Researcher: The target is a DUF5004 domain-containing protein from Bacteroidota.

Target sequence: MKYNYKAKRIYLALVAVVMLAATSCKTEKIVPGSEAPKNIAGNWRVIKATRNGTDLTSIIDFSQFRINFTDKGYSLVNKLPFLVSKDGAFTLDDPQYPYKITFTATGDKPVSTPFTYPIVNGKRQLSITFSPGCANNTYVYVLEKAN

Starting minibinder: GIAGLKAYIKAVRLLEKSDAPSEFKLQYLDEADQFAHKQLFEAGKQGDKEAIKTARELLRVVRRVRQRVLASQ

Backbone model:
Amino acid sequence: MKYNYKAKRIYLALVAVVMLAATSCKTEKIVPGSEAPKNIAGNWRVIKATRNGTDLTSIIDFSQFRINFTDKGYSLVNKLPFLVSKDGAFTLDDPQYPYKITFTATGDKPVSTPFTYPIVNGKRQLSITFSPGCANNTYVYVLEKAN
Amino acid sequence: GIAGLKAYIKAVRLLEKSDAPSEFKLQYLDEADQFAHKQLFEAGKQGDKEAIKTARELLRVVRRVRQRVLASQ
Repeated sequence: MKYNYKAKRIYLALVAVVMLAATSCKTEKIVPGSEAPKNIAGNWRVIKATRNGTDLTSIIDFSQFRINFTDKGYSLVNKLPFLVSKDGAFTLDDPQYPYKITFTATGDKPVSTPFTYPIVNGKRQLSITFSPGCANNTYVYVLEKAN
Repeated sequence: GIAGLKAYIKAVRLLEKSDAPSEFKLQYLDEADQFAHKQLFEAGKQGDKEAIKTARELLRVVRRVRQRVLASQ
């Protein structure tokens, strides 16, 4: 079973189906009550950082910076430039499959940014885009949970 | 786009029913997850409600299939 090329052929056929099935319109219904809300709670560390596409990861020491998320709050440890500079609350635009996060630092107005949270090499990542101060400088932090 | 998302939903369902090794299934599901998140991000920026809905559907299917594959190991 696992010693033949059948799985590879299935993968190649599945990719080809994606390319050819542009007109397919079948949608599976999923019962909502069976899925837990998206939970990003935990301690997150930067594993990659870019500025305007230039990789900063090996130039700046991100090793001590952390973003901690709880159910509705966040905190920053050993701060580096980020979308917000103080601890506070956060919300997600959807409880299970968000594409936007809103930070409300204590005493400040809410600020929102789109983000992604794909699985990469079996691990959940967060990718947060922000532009502190001048819009000419766009940063992307890619984060994984700290151990 | 939406058509690619729908095709991926169909492909993930076929993958689940296949006799492919669990390692291959998990890798394929990771790729589908990454594709869905990329599409969701772009659809959200554009305000494309139908693409947002379809990307979320793919994410739901991927999550369910991954859970079943992991439980079968």

All structures and outcomes here are model predictions, untested by experiment.

Is the binder variant F24L/D30E worth synthesizing if my goal is tighter binding?

Modeller: No, it is predicted to bind worse, so the starting design stays. In the binder's second helix, F24 rests against target Y11, while D30 touches target I119 and hydrogen-bonds to the backbone of G122. With a smaller hydrophobic residue and a longer acid, the binder cannot be placed reliably, and neither swap can be singled out.

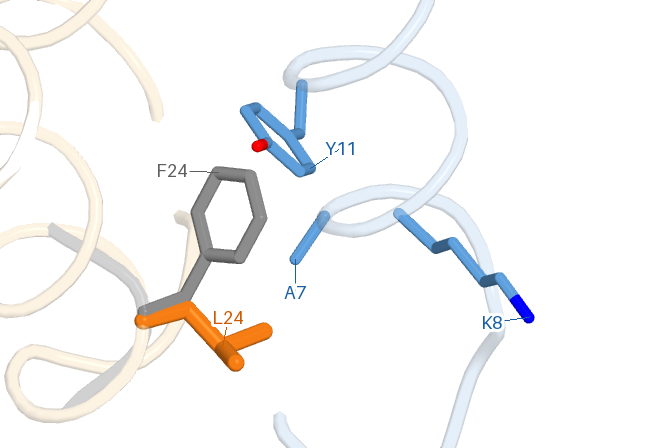
F24L overlaid on the earlier pose, with the old side chain gray, the new one orange, and target A7, K8 and Y11 blue. Throughout, dashed lines are the polar contacts of just the one model drawn; the discussion ignores those that don't recur across predictions.

Researcher: After R63D, does the binder attach better than before?

Modeller: Yes, it is predicted to attach better and becomes the best design so far. In the third helix, binder R63 only grazes target E35, A36 and Y97, whereas D63 hydrogen-bonds to Y97. The binder shifts, its F24 leaving target Y11 and its R60 leaving target E35. An acid may suit this spot because the positive target R124 lies nearby.

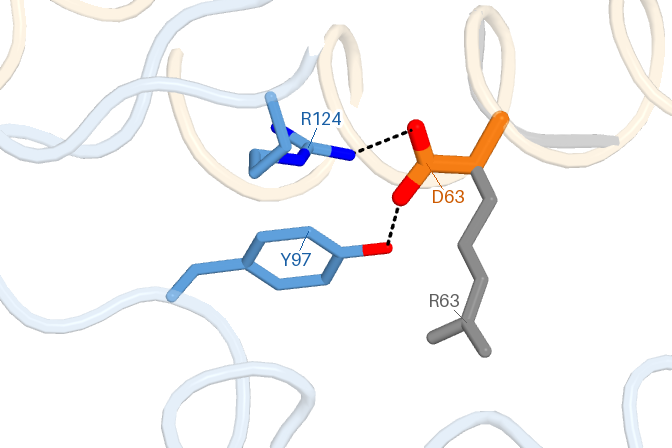
R63D with target Y97 and R124.

Researcher: Does that design bind better with F24K/Y28I?

Modeller: Yes, predicted binding improves, and both swaps carry forward. They replace two aromatic residues in the second helix, but neither position holds a steady target contact just before or after this step. The pose shifts, and the contacts do not explain the gain.

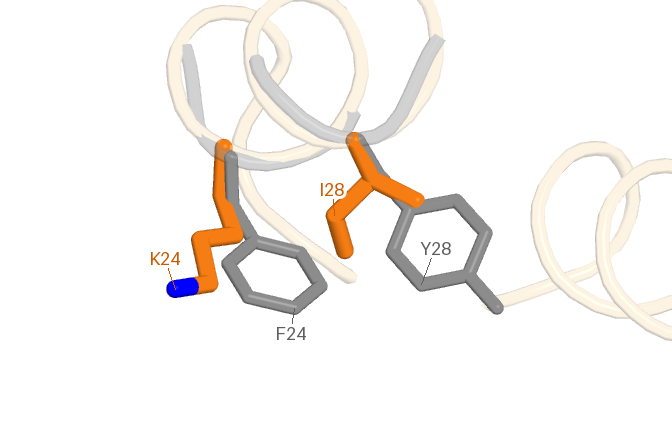
F24K/Y28I, with no target residue close enough to draw.

Researcher: Good or bad for binding: D33Y/R66I/R68H?

Modeller: Bad, by prediction, so the swaps are dropped. Binder D33, in the second helix, forms a salt bridge with target R124 and a hydrogen bond to the I119 backbone. Tyrosine loses both and merely brushes target E35 and Y97 in a different pose. In the third helix, I66 loses arginine's contact with target I119, while binder position 68 has no steady partner either way. Either loss could matter.

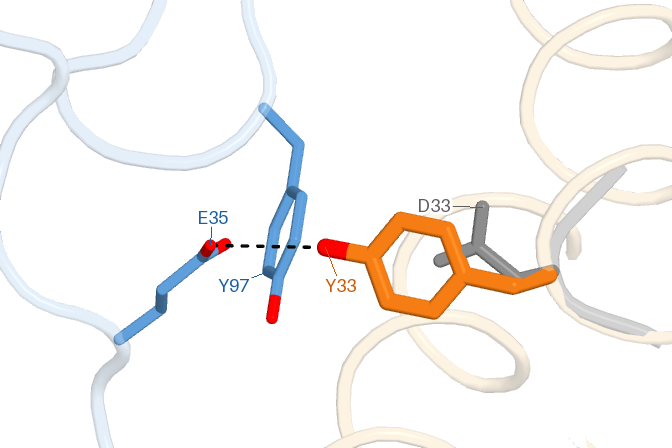
D33Y with target E35 and Y97.

Researcher: Up, down or flat: how does R56K/L59A affect binding?

Modeller: Flat in the prediction, so neither third-helix swap is kept. Lysine retains binder R56's salt bridge to target D94 and its packing against D94, Y97 and Y99, but loses the D93 bridge and the Y97 backbone bond. Binder A59 still touches target Y97. As the pose shifts, binder D63 pairs with target R124, and binder R60 and R64 reach target E35, which may compensate.

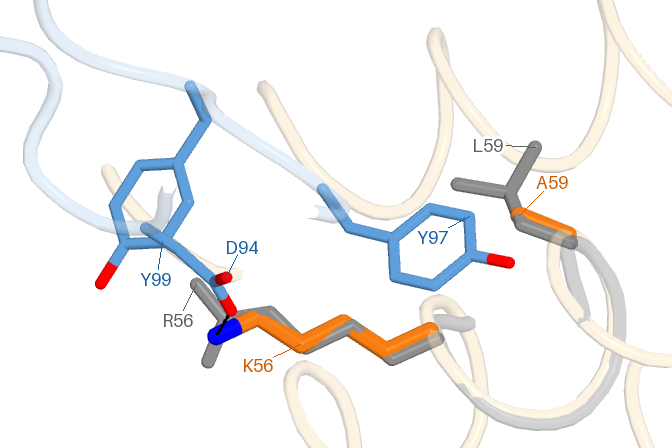
R56K/L59A with target D94, Y97 and Y99.

Researcher: Is H37Q/K45Q going to bind worse?

Modeller: No, it is predicted to bind better and becomes the best design so far. Both swaps are in the second helix. Like histidine, binder Q37 hydrogen-bonds to the target's Y117 backbone and lies against Y117 and P118. Binder Q45 skims target P114, where lysine has no steady contact. The shifted pose adds a salt bridge from binder D63 to target R124, so the benefit may be indirect.

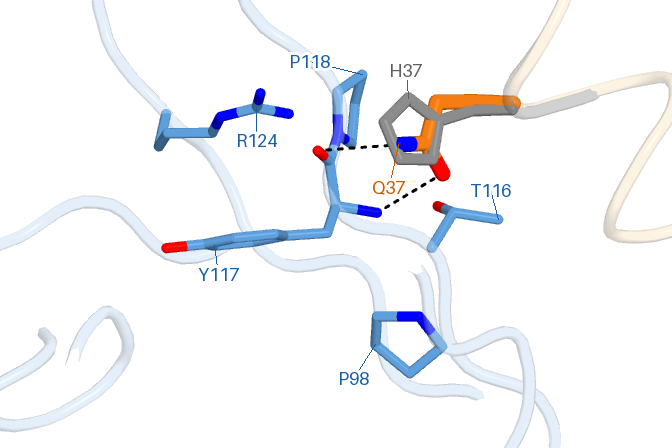
H37Q with target T116, Y117 and P118.

Researcher: Is Q37N/L40V worth synthesizing for tighter binding?

Modeller: No, it is predicted to bind far worse and is discarded. Both second-helix side chains become shorter. Binder N37 still touches target P118 but loses both its packing and its backbone bond with Y117. Binder V40 keeps target Y99 but loses Y97. Reach seems important here, though the two effects cannot be separated.

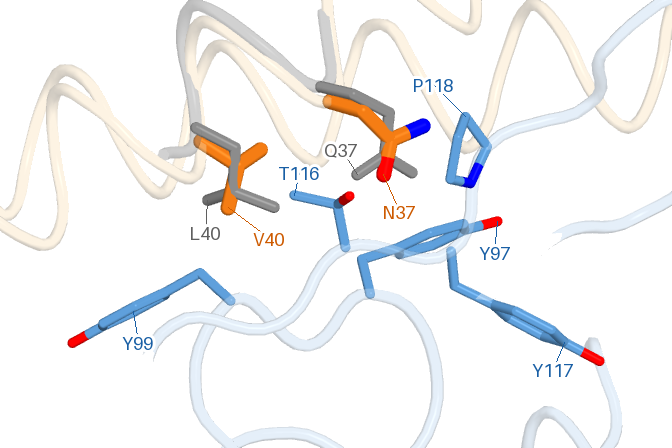
Q37N/L40V with target Y97, Y99, Y117 and P118.

Researcher: After G1S/K24Q, does the binder attach better?

Modeller: No, it is expected to attach less well, so neither swap stays. In the best design so far, binder K24 has come to rest against target Y11, and glutamine loses that contact as the pose shifts. The binder's first residue has no steady partner as glycine or serine. The lost packing might contribute, but the cause is uncertain.

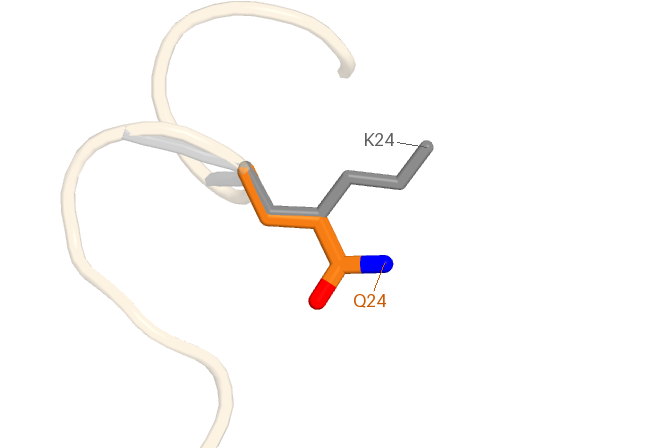
K24Q, with no target residue close enough to draw.

Researcher: Does it bind better with I28M/F41Y?

Modeller: No, predicted binding is about the same, and the design stays as it is. In the second helix, M28 loses isoleucine's contact with target Y11. Binder Y41 lies against target P114 and T116 just as phenylalanine does, and its added hydroxyl gains no hydrogen bond to this strand.

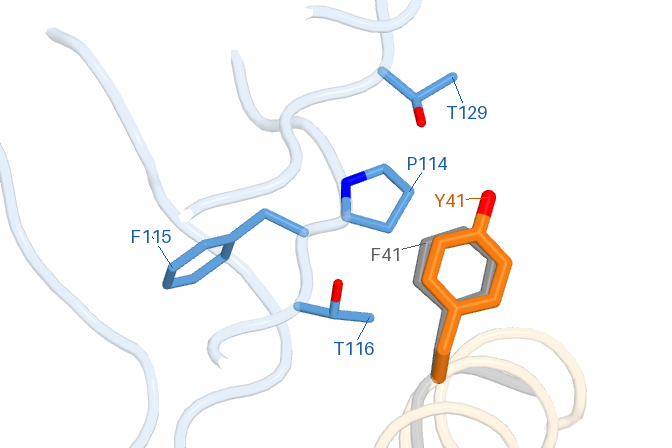
F41Y with target P114, F115, T116 and T129.

Researcher: Good or bad for binding: K6L/F41L/R60M?

Modeller: Good, according to the prediction, and all three carry forward. Binder position 6, in the first helix, has no steady contact either way. Binder L41 keeps the packing against target P114 and T116, so a ring seems unnecessary. In the third helix, M60 keeps target Y97 and adds E35, which also gains a salt bridge from binder R64 as the pose shifts. No single swap can take the credit.

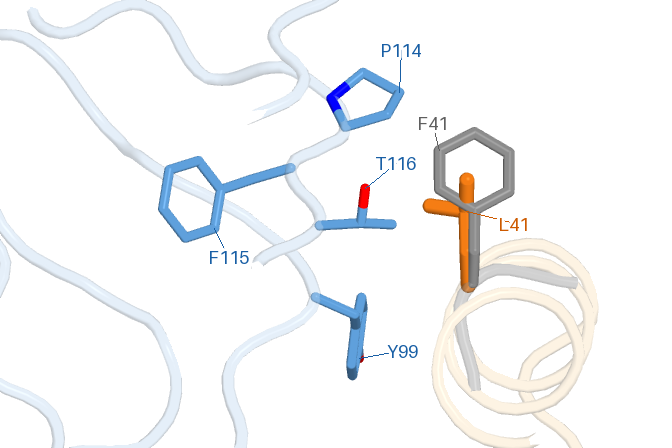
F41L with target Y99, P114, F115 and T116.

Researcher: Up, down or flat for D30N/R56D?

Modeller: Sharply down in predicted binding, so both are rejected. Before this step, binder D30 touches target I119 and bonds to the backbone of N121 and G122. Binder R56 pairs with target D93, lies against D94 and Y97, and bonds to the Y97 backbone. The variant has no dependable pose. An acid facing the target's D93 and D94 would plausibly be repelled, though D30N may also hurt.

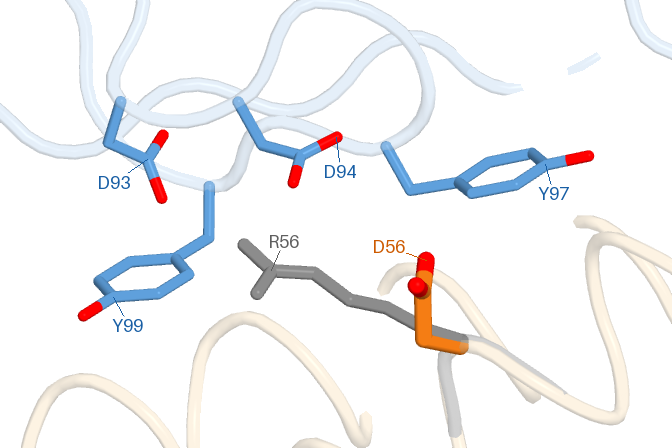
R56D overlaid on the earlier pose, with target D93, D94, Y97 and Y99.

Researcher: Is R66V going to bind worse?

Modeller: Yes, far worse in the prediction, so arginine stays. From the third helix, binder R66 lies against target I119. Valine makes no steady contact, and the pose shifts. This lone swap shows that a modest-looking contact position can matter greatly. Arginine's long, flexible chain probably provides reach that valine lacks, and valine is also less favorable in helices.

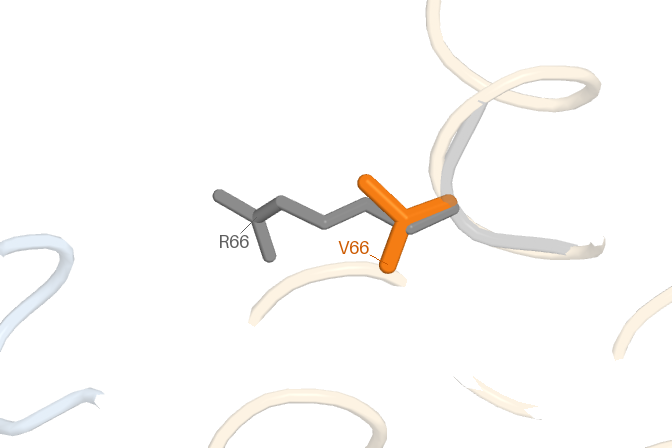
R66V, with no target residue close enough to draw.

Researcher: Is Q37E worth synthesizing for tighter binding?

Modeller: Probably not; predicted binding looks unchanged, and glutamine stays. Binder E37 keeps the bond to the target's Y117 backbone and the packing against Y117 and P118, and it also touches T116. Glutamate and glutamine are equally long, which suggests that reach matters more here than charge.

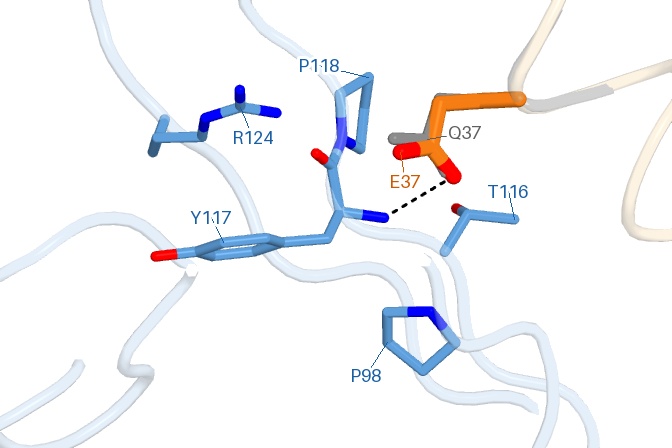
Q37E with target T116, Y117, P118 and R124.

Researcher: After R64K, does the binder attach better?

Modeller: No, it is modelled to attach about as before, so the swap is not kept. Binder R64, in the third helix, forms salt bridges with target E28 and E35. Lysine keeps the charge but has no steady contact in the shifted pose. Those bridges apparently add little, as is common for charge pairs that compete with water.

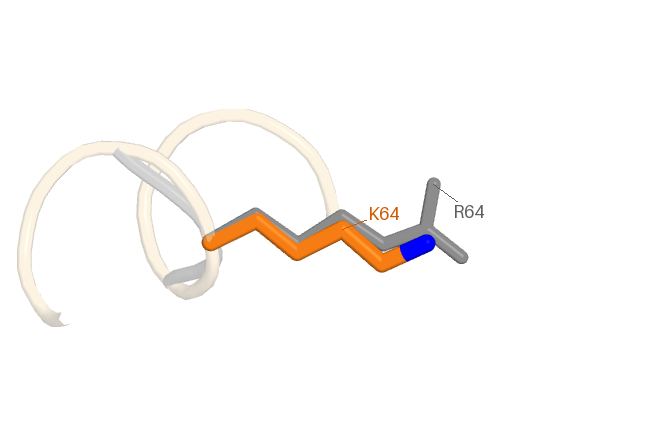
R64K, with no target residue close enough to draw.

Researcher: Does it bind better with L59W?

Modeller: Yes, it is predicted to bind better and becomes the best design so far. Binder L59 touches only target Y97, while tryptophan spans K38, Y97 and P98. Elsewhere, binder Q37 trades target P118 for T116, binder D30 loses its bond to target N121, and binder L40 leaves target Y97. The broad ring's extra coverage of the target loops seems to outweigh those losses.

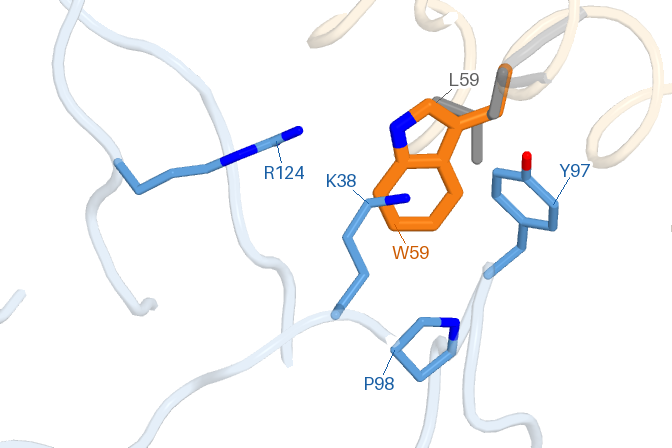
L59W with target K38, Y97, P98 and R124.

Researcher: Good or bad for binding: D30E/R56H/R64Y?

Modeller: Very bad, by prediction, and none is kept. The swaps put at risk binder D30's bond to the target G122 backbone, binder R56's salt bridge to target D93, and binder R64's bridge to target E35. Histidine is shorter than arginine and mostly neutral, so it may suit the acidic loop poorly. With no reliable pose, the cause remains open.

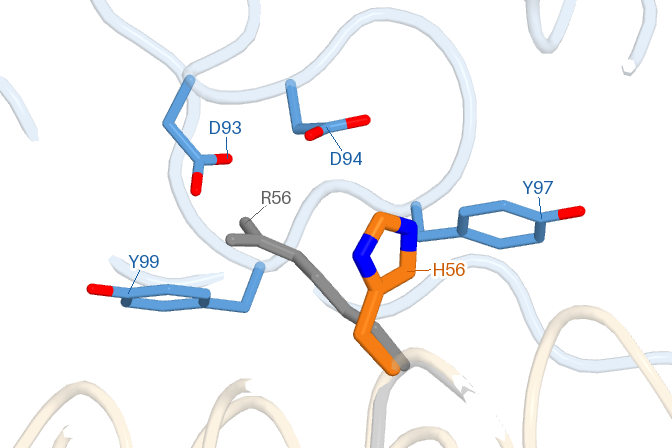
R56H overlaid on the earlier pose, with target D93, D94, Y97 and Y99.

Researcher: Up, down or flat for W59I/R66W?

Modeller: Far down in predicted binding, so both are dropped. Binder I59 keeps target Y97 but loses K38 and P98. Binder W66 touches target I119 and adds G122, yet binder D30 loses its packing against target I119, and binder Q37 trades packing against target Y117 for P118. Less coverage at binder position 59 and disruptive bulk at 66 are both plausible causes.

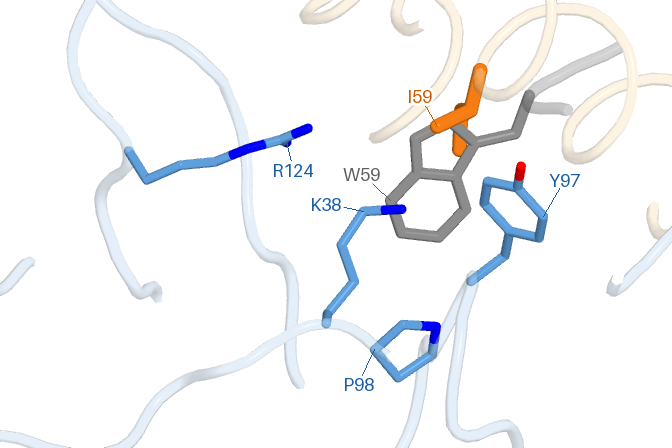
W59I with target K38, Y97, P98 and R124.

Researcher: Which design is best overall?

Modeller: The one carrying K6L/F24K/Y28I/H37Q/F41L/K45Q/L59W/R60M/R63D. It is predicted to bind far better than the start, and its interface is modelled with confidence.

Final sequence: GIAGLLAYIKAVRLLEKSDAPSEKKLQILDEADQFAQKQLLEAGQQGDKEAIKTARELWMVVDRVRQRVLASQ

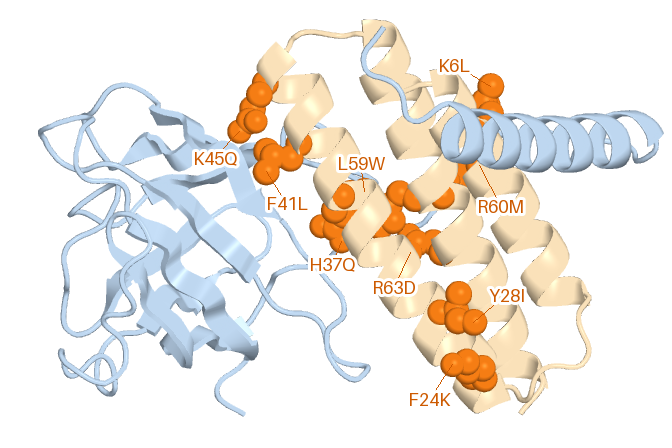
The final complex, with the target pale blue, the binder pale orange, and side chains that differ from the start as orange spheres.

Researcher: What does this target want from a binder?

Modeller: The predictions favor a binder whose second and third helices grip mainly two target loops. Along the loop from target Y117 to R124, they favor polar side chains that reach the backbone. Binder D30 bonds to target G122, binder D33 and Q34 to target I119, and glutamine or glutamate at binder position 37 to target Y117. Acids at binder positions 33 and 63 pair with target R124, the latter also with K38, and binder R66 lies against target I119.

Along the loop from target D93 to Y99, they favor a long positive side chain at binder position 56, facing the acids, and hydrophobic cover for the tyrosines. Binder L40 and I52 meet target Y99, and binder W59 and M60 meet target Y97. Nearby, leucine or an aromatic residue at binder position 41 covers target P114. R63D and L59W are the swaps that improve predicted binding on their own, while the salt bridges from binder position 64 look dispensable.

The clearest thing to avoid is valine in place of binder R66. The predictions also disfavor shortening binder positions 37 and 40 together, putting aspartate or histidine at 56, putting isoleucine or tryptophan at 66, and replacing D30 or D33, although those warnings all come from combined swaps.